# Side-chain recognition between a minibinder and an Enterococcus M15 metallopeptidase

The target was an M15 family metallopeptidase from Enterococcus.

Target sequence: MVDKRIATSYEALKAAAKKVNINLHLVSSYRSVAYQKQVFNERVSQLESQDHLGREAAIKKAKLTMTEPGYSEHHTGLAVDVVDEKWLSSNPDMILDESYSKQPGAQWLQKNASRFGFIVRYPAGKENITKITYEPWHLRYVGIESAQYITTQDLTLEEYLTQLEKWEGYEH

Starting minibinder sequence: MSDKELRERILSVAKRMILKGGPVEDAYTVLELLRGSRERREKLLSLLEFFERERGTVSQAIEEFRRS

Modelled complex:
Amino acid sequence: MVDKRIATSYEALKAAAKKVNINLHLVSSYRSVAYQKQVFNERVSQLESQDHLGREAAIKKAKLTMTEPGYSEHHTGLAVDVVDEKWLSSNPDMILDESYSKQPGAQWLQKNASRFGFIVRYPAGKENITKITYEPWHLRYVGIESAQYITTQDLTLEEYLTQLEKWEGYEH
Amino acid sequence: MSDKELRERILSVAKRMILKGGPVEDAYTVLELLRGSRERREKLLSLLEFFERERGTVSQAIEEFRRS
């Protein structure tokens, strides 16, 4: 179930994928700050025990793969985590993993999500800008015009917003 | 603060709020509102900072700004 503001666009994305035999599966959409806190703390504890890290170090490492509570795009309802049913059925225990990027569904999303107003928010090779590792499943709604521009120009949202600031410089 | 610094601060706050999940179209609205008087731009900054602190959105700041 997706936020009302993006529901029409998401259903259109799903319908387009289905025409090429990709059955999209919504993993998450809205996420409360309380739930994100629970998930983040579980990851920190996992890192403390598995990697033998002190809590501060474990928090720092957790931030590389997960946003802090209160800072996730899911809190506003404009982001969704999406995979496809083929991936889900063959990988039930590890569905939100970077290896999804090699699957036809993920490749289709990367090439086509922008036609429906979505971008892959945390793309490969842009980690120095986004501060989050590659997430082929995480789509952020930005509207069709912006999504197509961002994708065509190989930008992050961070870079796009910075370009808008510079565009207004011509008017001074 | 200079007009340049005021502009940069407004855009910086708006960008942070949009990156947290706010609607991208609000960036265009903020850019248009920057064409206003210095007094109006200072009011805009105040509202953006208030709603950022309250975990609100640029949309909320714009709505309040237009009432004033």
């Amino acid at each position: 179930m997706v936020d009302k503001r993006i529901a029409t666009s998401y259903e259109a994305l799903k319908a387009a994928a289905k025409k090429v035999n990709i059955n999209l599966h919504l993993v998450s959409s809205y996420r409360s700050v309380a739930y994100q806190k629970q998930v983040f703390n579980e990851r920190v504890s996992q890192l403390e025990s598995q990697d033998h890290l002190g809590r501060e170090a474990a928090i720092k490492k957790a931030k590389l793969t997960m946003t802090e509570p209160g800072y996730s795009e899911h809190h506003t309802g404009l982001a969704v985590d999406v995979v496809d049913e083929k991936w889900l059925s063959s990988n039930p225990d590890m569905i939100l993993d970077e290896s999804y990027s090699k699957q036809p569904g993920a490749q289709w999303l990367q090439k086509n999500a922008s036609r429906f107003g979505f971008i892959v928010r945390y793309p490969a090779g842009k980690e120095n800008i986004t501060k989050i590792t590659y997430e082929p499943w995480h789509l952020r709604y930005v509207g069709i015009e912006s999504a197509q521009y961002i994708t065509t120009q190989d930008l992050t949202l961070e870079e796009y917003l910075t370009q808008l600031e510079k565009w207004e410089g011509y008017e001074h | 603060m200079s007009d340049k610094e005021l502009r940069e601060r407004i855009l910086s706050v708006a960008k942070r709020m949009i990156l947290k999940g706010g609607p991208v179209e609000d960036a265009y609205t903020v850019l248009e509102l920057l064409r206003g008087s210095r007094e109006r731009r200072e009011k805009l900054l105040s509202l953006l900072e208030f709603f950022e602190r309250e975990r609100g959105t640029v949309s909320q700041a714009i709505e309040e700004f237009r009432r004033s």

All structures and effects on binding described here were predicted by computation, and none was measured by experiment.

## Trial 1: L11M

According to the prediction, the L11M variant bound the target about as well as the starting design. In the binder's first helix, L11 lay against target E165, and methionine did the same. Exchanging a branched hydrophobic side chain for a more flexible one brought no new partner, and the starting design remained the current lead.

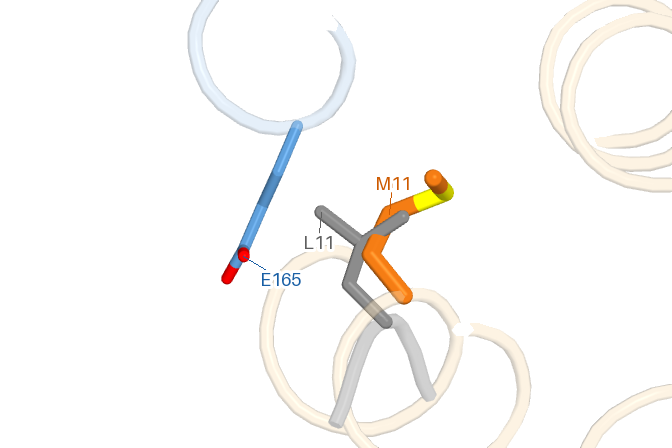
L11M beside target E165, with the old side chain in gray, the new one in orange and the target in blue. The close-ups each come from a single predicted structure, whose polar contacts are dashed; the discussion ignores those that don't recur across predictions.

## Trial 2: V24Q

In silico, the V24Q variant's affinity fell far below that of the current lead. V24, in the binder's second helix, made a hydrophobic contact with V142 in a target loop. With glutamine, the complex could not be modelled reliably, so no new contacts could be assigned. A longer, polar side chain probably suited this nonpolar spot poorly, and valine was retained.

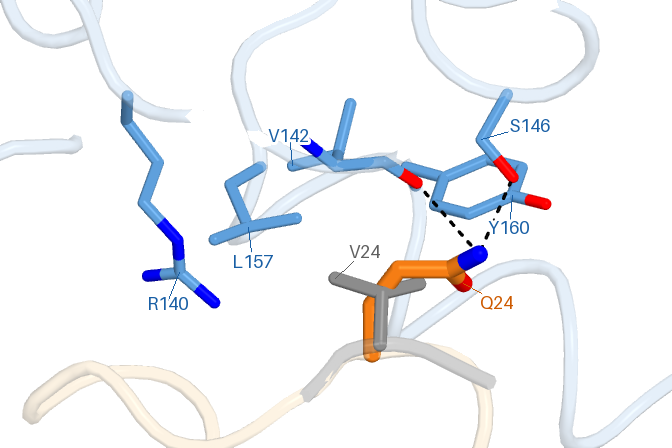
V24Q with target R140, V142, S146, L157 and Y160.

## Trial 3: Y28F

Predicted affinity increased following Y28F, with the current lead as reference. Y28, in the binder's second helix, had rested against target L164 and formed a hydrogen bond with target Y160. Phenylalanine kept the leucine contact and gave up the hydrogen bond. A hydroxyl at an interface must shed water to reach its partner, and this one may not have repaid that cost. Y28F was carried forward.

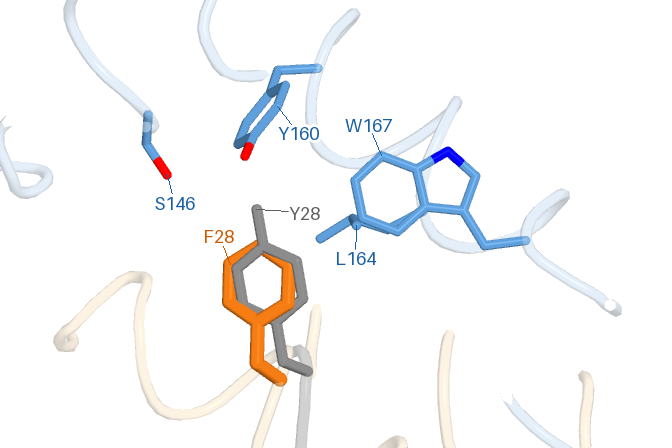
Y28F with target S146, Y160, L164 and W167.

## Trial 4: V24Y

The V24Y substitution was predicted to be strongly affinity-reducing relative to the current lead. The binder's valine had nestled against target V142, whereas tyrosine left the placement of the binder uncertain. Both glutamine and tyrosine are larger than valine and carry a polar group, so the site appeared to prefer something compact and nonpolar, although size and polarity were not tested separately. V24 stayed.

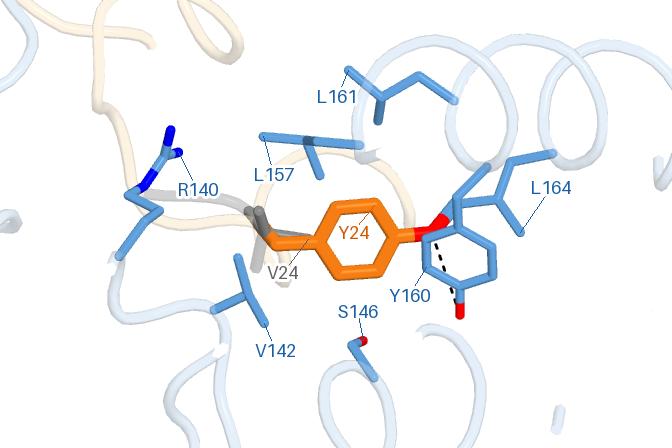
V24Y with target R140, V142, S146, L157, Y160, L161 and L164.

## Trial 5: P23L

For the P23L variant, binding was expected to be stronger than the current lead's. P23 lay in the loop joining the binder's first and second helices, where it touched target L78, and leucine met the same partner. Leucine may have covered that hydrophobic residue more fully, or removing the proline ring may have relaxed the loop. The contacts did not distinguish these explanations. P23L joined Y28F in the current lead.

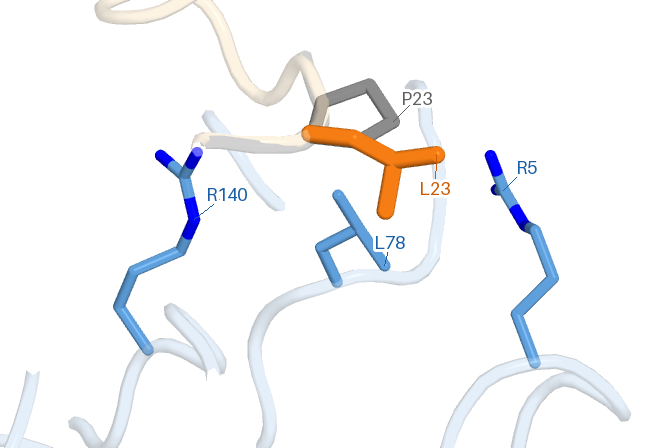
P23L with target R5, L78 and R140.

## Trial 6: I18M

The predicted effect of I18M on binding was strongly negative compared with the current lead. Near the end of the binder's first helix, I18 hydrogen-bonded through its backbone to R140 on a target strand, while its side chain leaned on target L161. The methionine variant gave no trustworthy binding arrangement. Isoleucine's stiff, branched shape may have provided a fit that a flexible chain could not, and it was kept.

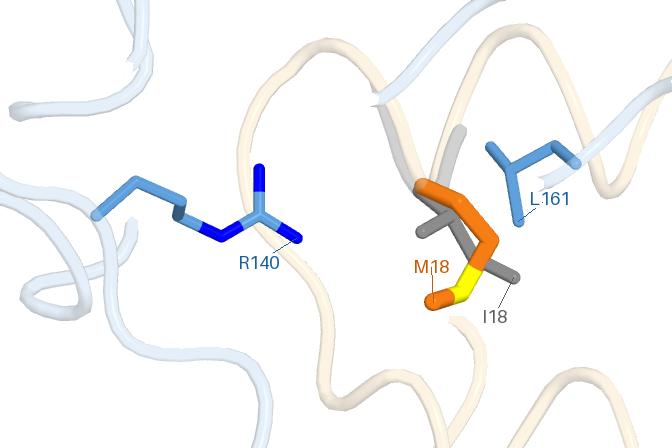
I18M with target R140 and L161.

## Trial 7: L11Y

According to the prediction, the L11Y variant bound the target better than the current lead. Leucine at this first-helix position had reached only target E165. Tyrosine preserved that contact, extended to target L161 and formed a hydrogen bond with the L161 backbone. Elsewhere, binder L31 gained a contact with target E168.

A broad ring tipped with a hydroxyl probably suited a helix surface that offered both nonpolar atoms and a backbone partner. L11Y was carried forward with P23L and Y28F.

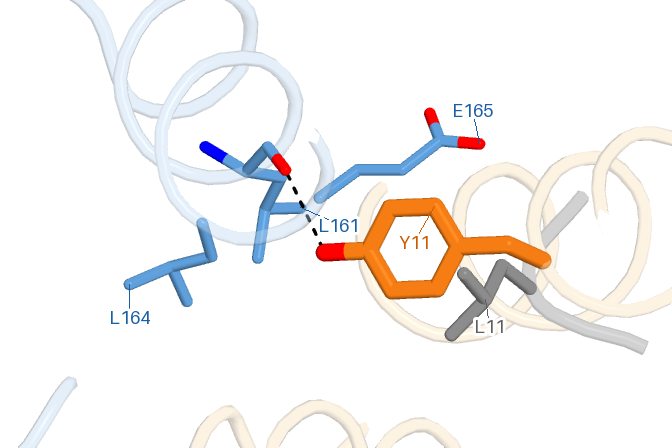
L11Y with target L161, L164 and E165.

## Trial 8: L31E

In silico, the L31E variant's affinity declined steeply relative to the current lead. From the binder's second helix, L31 had lain across target L164, E165 and E168. Glutamate lost the L164 contact and only grazed target E165, E168 and G169. The likely cost was twofold: hydrophobic packing disappeared, and a negative charge was placed beside acidic target residues. Leucine was retained.

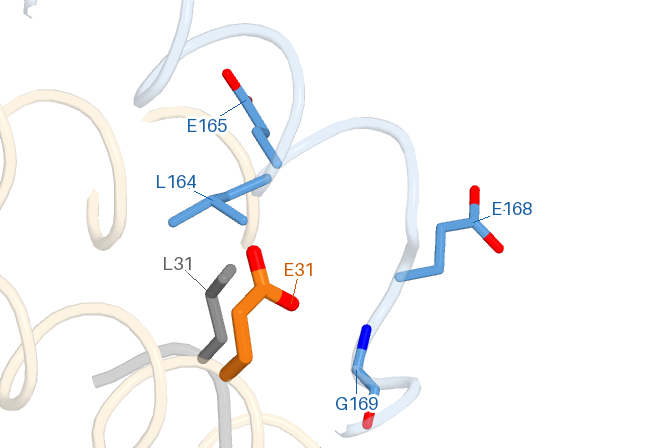
L31E with target L164, E165, E168 and G169.

## Trial 9: I18M

Predicted affinity dropped sharply following I18M, this time with the Y11-containing current lead as reference. Here the complex could be modelled, and methionine showed the same interactions as isoleucine: the backbone hydrogen bond to target R140 and the contact with target L161. The contacts therefore did not explain the loss. A large penalty in both backgrounds suggested that side-chain shape mattered, and I18 again stayed.

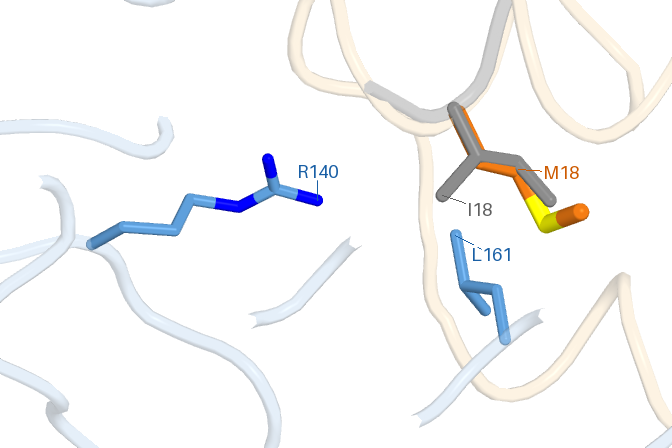
I18M with target R140 and L161.

## Trial 10: I18L

The I18L substitution was classed by the prediction as affinity-reducing against the current lead, though less severely than I18M. Leucine also preserved the binder's backbone bond to target R140 and its contact with target L161. Leucine and isoleucine have nearly the same size and hydrophobicity but branch at different carbons. Together with the methionine results, this pointed to a preference for isoleucine's branching close to the backbone. The substitution was not kept.

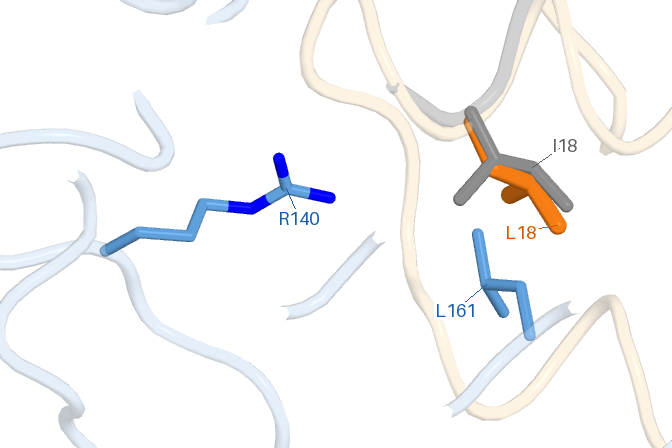
I18L with target R140 and L161.

## Trial 11: K20Q

For the K20Q variant, binding was expected to be on par with the current lead's. K20, at the end of the binder's first helix, only brushed target S72, E73 and T76 in the current lead. Glutamine settled against target Y71 instead. Neither the positive charge nor the new contact seemed to count for much at this position, and lysine remained.

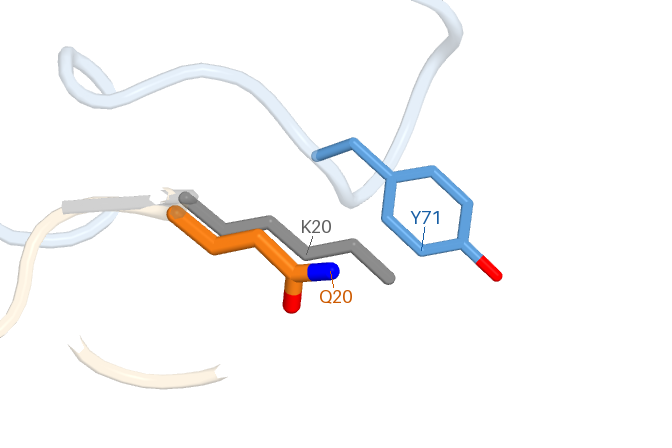
K20Q beside target Y71.

## Trial 12: Y11R

The predicted effect of Y11R on binding was negative relative to the current lead. Arginine still touched target E165 and formed a salt bridge with target E168, while binder K15 gained a salt bridge with E165. However, tyrosine's packing against target L161 and its hydrogen bond to that residue's backbone both disappeared. Exposed ion pairs compete with water, and these apparently did not make up for the lost interactions. Y11 was retained.

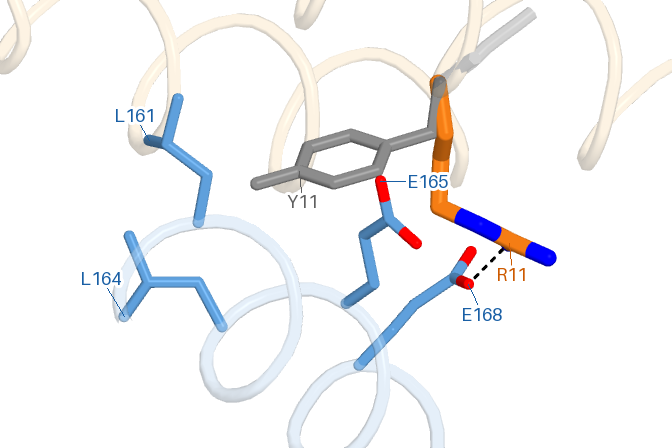
Y11R with target L161, L164, E165 and E168.

## Trial 13: G21S

According to the prediction, the G21S variant bound the target less well than the current lead. G21, in the binder's loop, formed a backbone hydrogen bond with target T76. Serine touched T76 but no longer made that bond. Glycine can adopt backbone angles that are unfavorable for other residues, so even a small side chain may have shifted the turn out of alignment. G21 stayed.

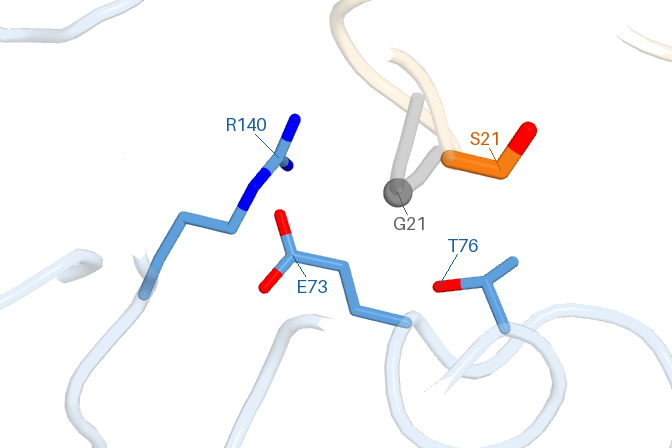
G21S with target E73, T76 and R140.

## Trial 14: G22A

In silico, the G22A variant's affinity declined relative to the current lead. The backbone of this binder loop residue hydrogen-bonded to target R140 both before and after the substitution, so the contacts offered no explanation. The added methyl group may have strained the turn or crowded its approach to the target. Glycine was kept here too.

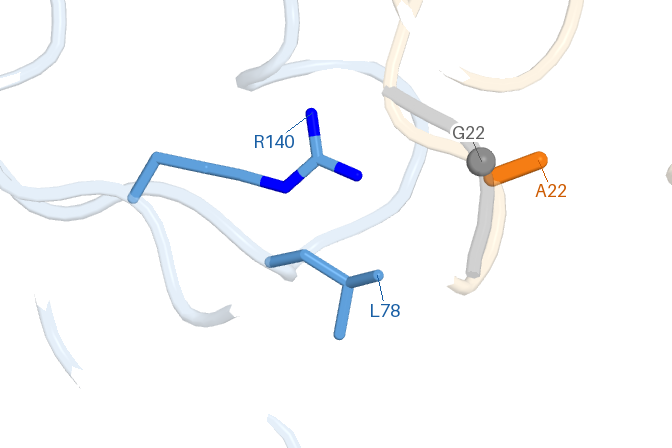
G22A with target L78 and R140.

## Trial 15: R7K

Predicted affinity was maintained following R7K, with the current lead as reference. In the starting design, R7 of the binder's first helix had hydrogen-bonded to the backbone of target E165, but in the current lead it merely skimmed target E165, E168 and G169. Lysine kept the positive charge and had no consistent partner on the target. The position appeared peripheral by this stage, and arginine was left in place.

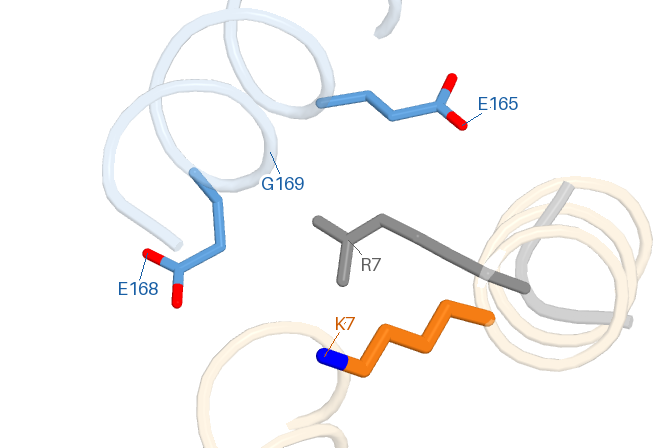
R7K with target E165, E168 and G169.

## Trial 16: F28H

The F28H substitution was predicted to be affinity-neutral relative to the current lead. Like phenylalanine, histidine rested against target L164 from the binder's second helix, and it also touched and hydrogen-bonded to target E168. That bond may have just offset the cost of a smaller, more polar ring. As with the original tyrosine, a hydrogen bond from this position gave no predicted advantage over phenylalanine, which was retained.

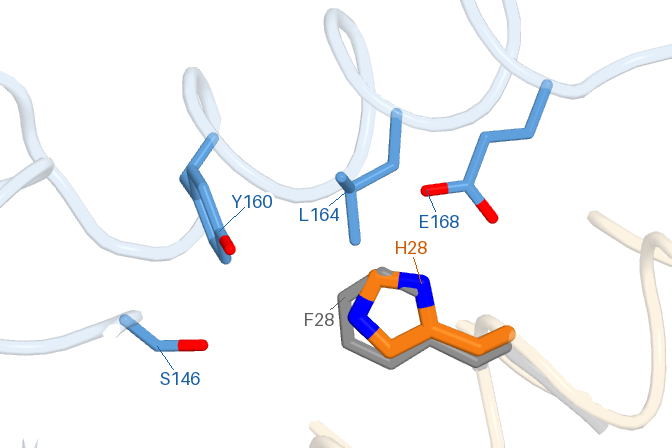
F28H with target S146, Y160, L164 and E168.

## Trial 17: K15R

For the K15R variant, binding was expected to match the current lead's. K15, in the binder's first helix, lay along target L161 and hydrogen-bonded to target T162. Arginine did both and added a hydrogen bond to the backbone of target E158. Either residue supplies a long aliphatic stem with a donor at its tip, which seemed sufficient here. K15 remained.

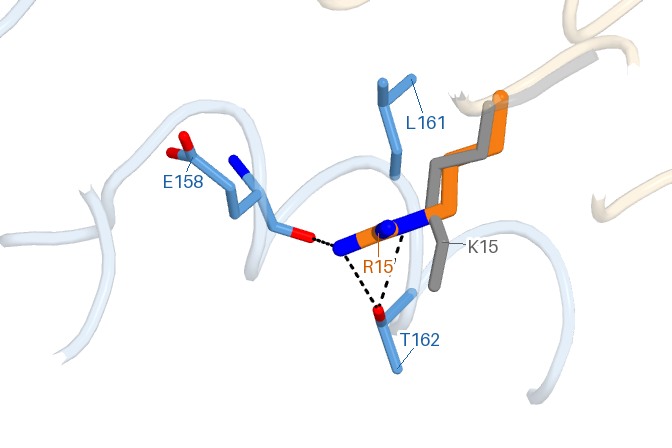
K15R with target E158, L161 and T162.

## Trial 18: L23W

The predicted effect of L23W on binding was neutral compared with the current lead. Leucine in the binder's loop touched target L78, while tryptophan also reached target R5 and Y141. The site had room for a large ring, but the wider contact brought no evident gain, perhaps because leucine already covered the useful hydrophobic surface. L23 was kept.

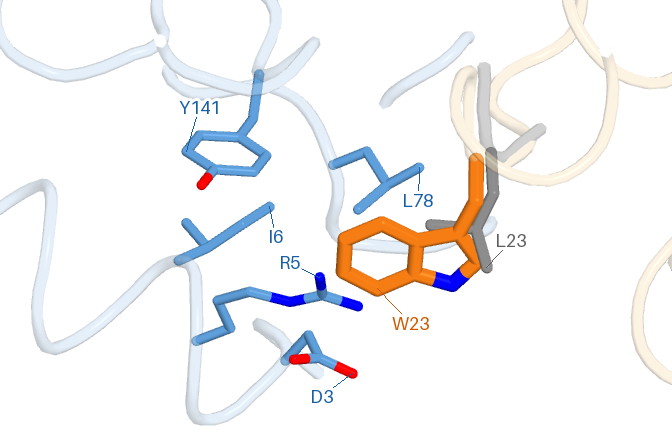
L23W with target D3, R5, I6, L78 and Y141.

## The final design

The best design overall was L11Y+P23L+Y28F. It was predicted to bind far better than the starting design, and its interface was modelled with confidence.

Final sequence: MSDKELRERIYSVAKRMILKGGLVEDAFTVLELLRGSRERREKLLSLLEFFERERGTVSQAIEEFRRS

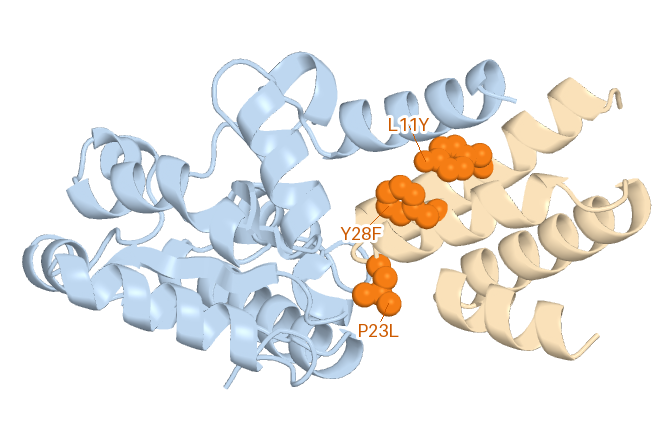
The whole final complex, with the target in pale blue, the binder in pale orange and the side chains that differ from the start as orange spheres.

## What the target wants from a binder

The predictions favored close, largely hydrophobic packing along the target helix bearing L161 and L164. At binder position 11 they favored tyrosine, which both covered target L161 and bonded to its backbone. Position 18 did best with isoleucine, position 28 with phenylalanine or histidine, and position 31 with leucine rather than glutamate. Position 15 accepted lysine or arginine. Binder L19, against target L157, E158 and L161, and binder R35, paired with target E168 and H172, also belonged to the final interface but were never varied.

In and beside the binder's loop, the predictions favored glycines at 21 and 22, whose backbones bonded to target T76 and R140. They also favored leucine or tryptophan over proline at 23, against target L78, and a compact valine at 24, against target V142. Binder positions 7 and 20 tolerated the substitutions tried.

The predictions argued against larger polar residues at binder position 24, reshaping I18, side chains on the loop glycines and a negative charge at 31 beside the target's glutamates. Extra hydrogen bonds or salt bridges did not by themselves improve predicted binding, and trading Y11's fit against target L161 for ion pairs weakened it.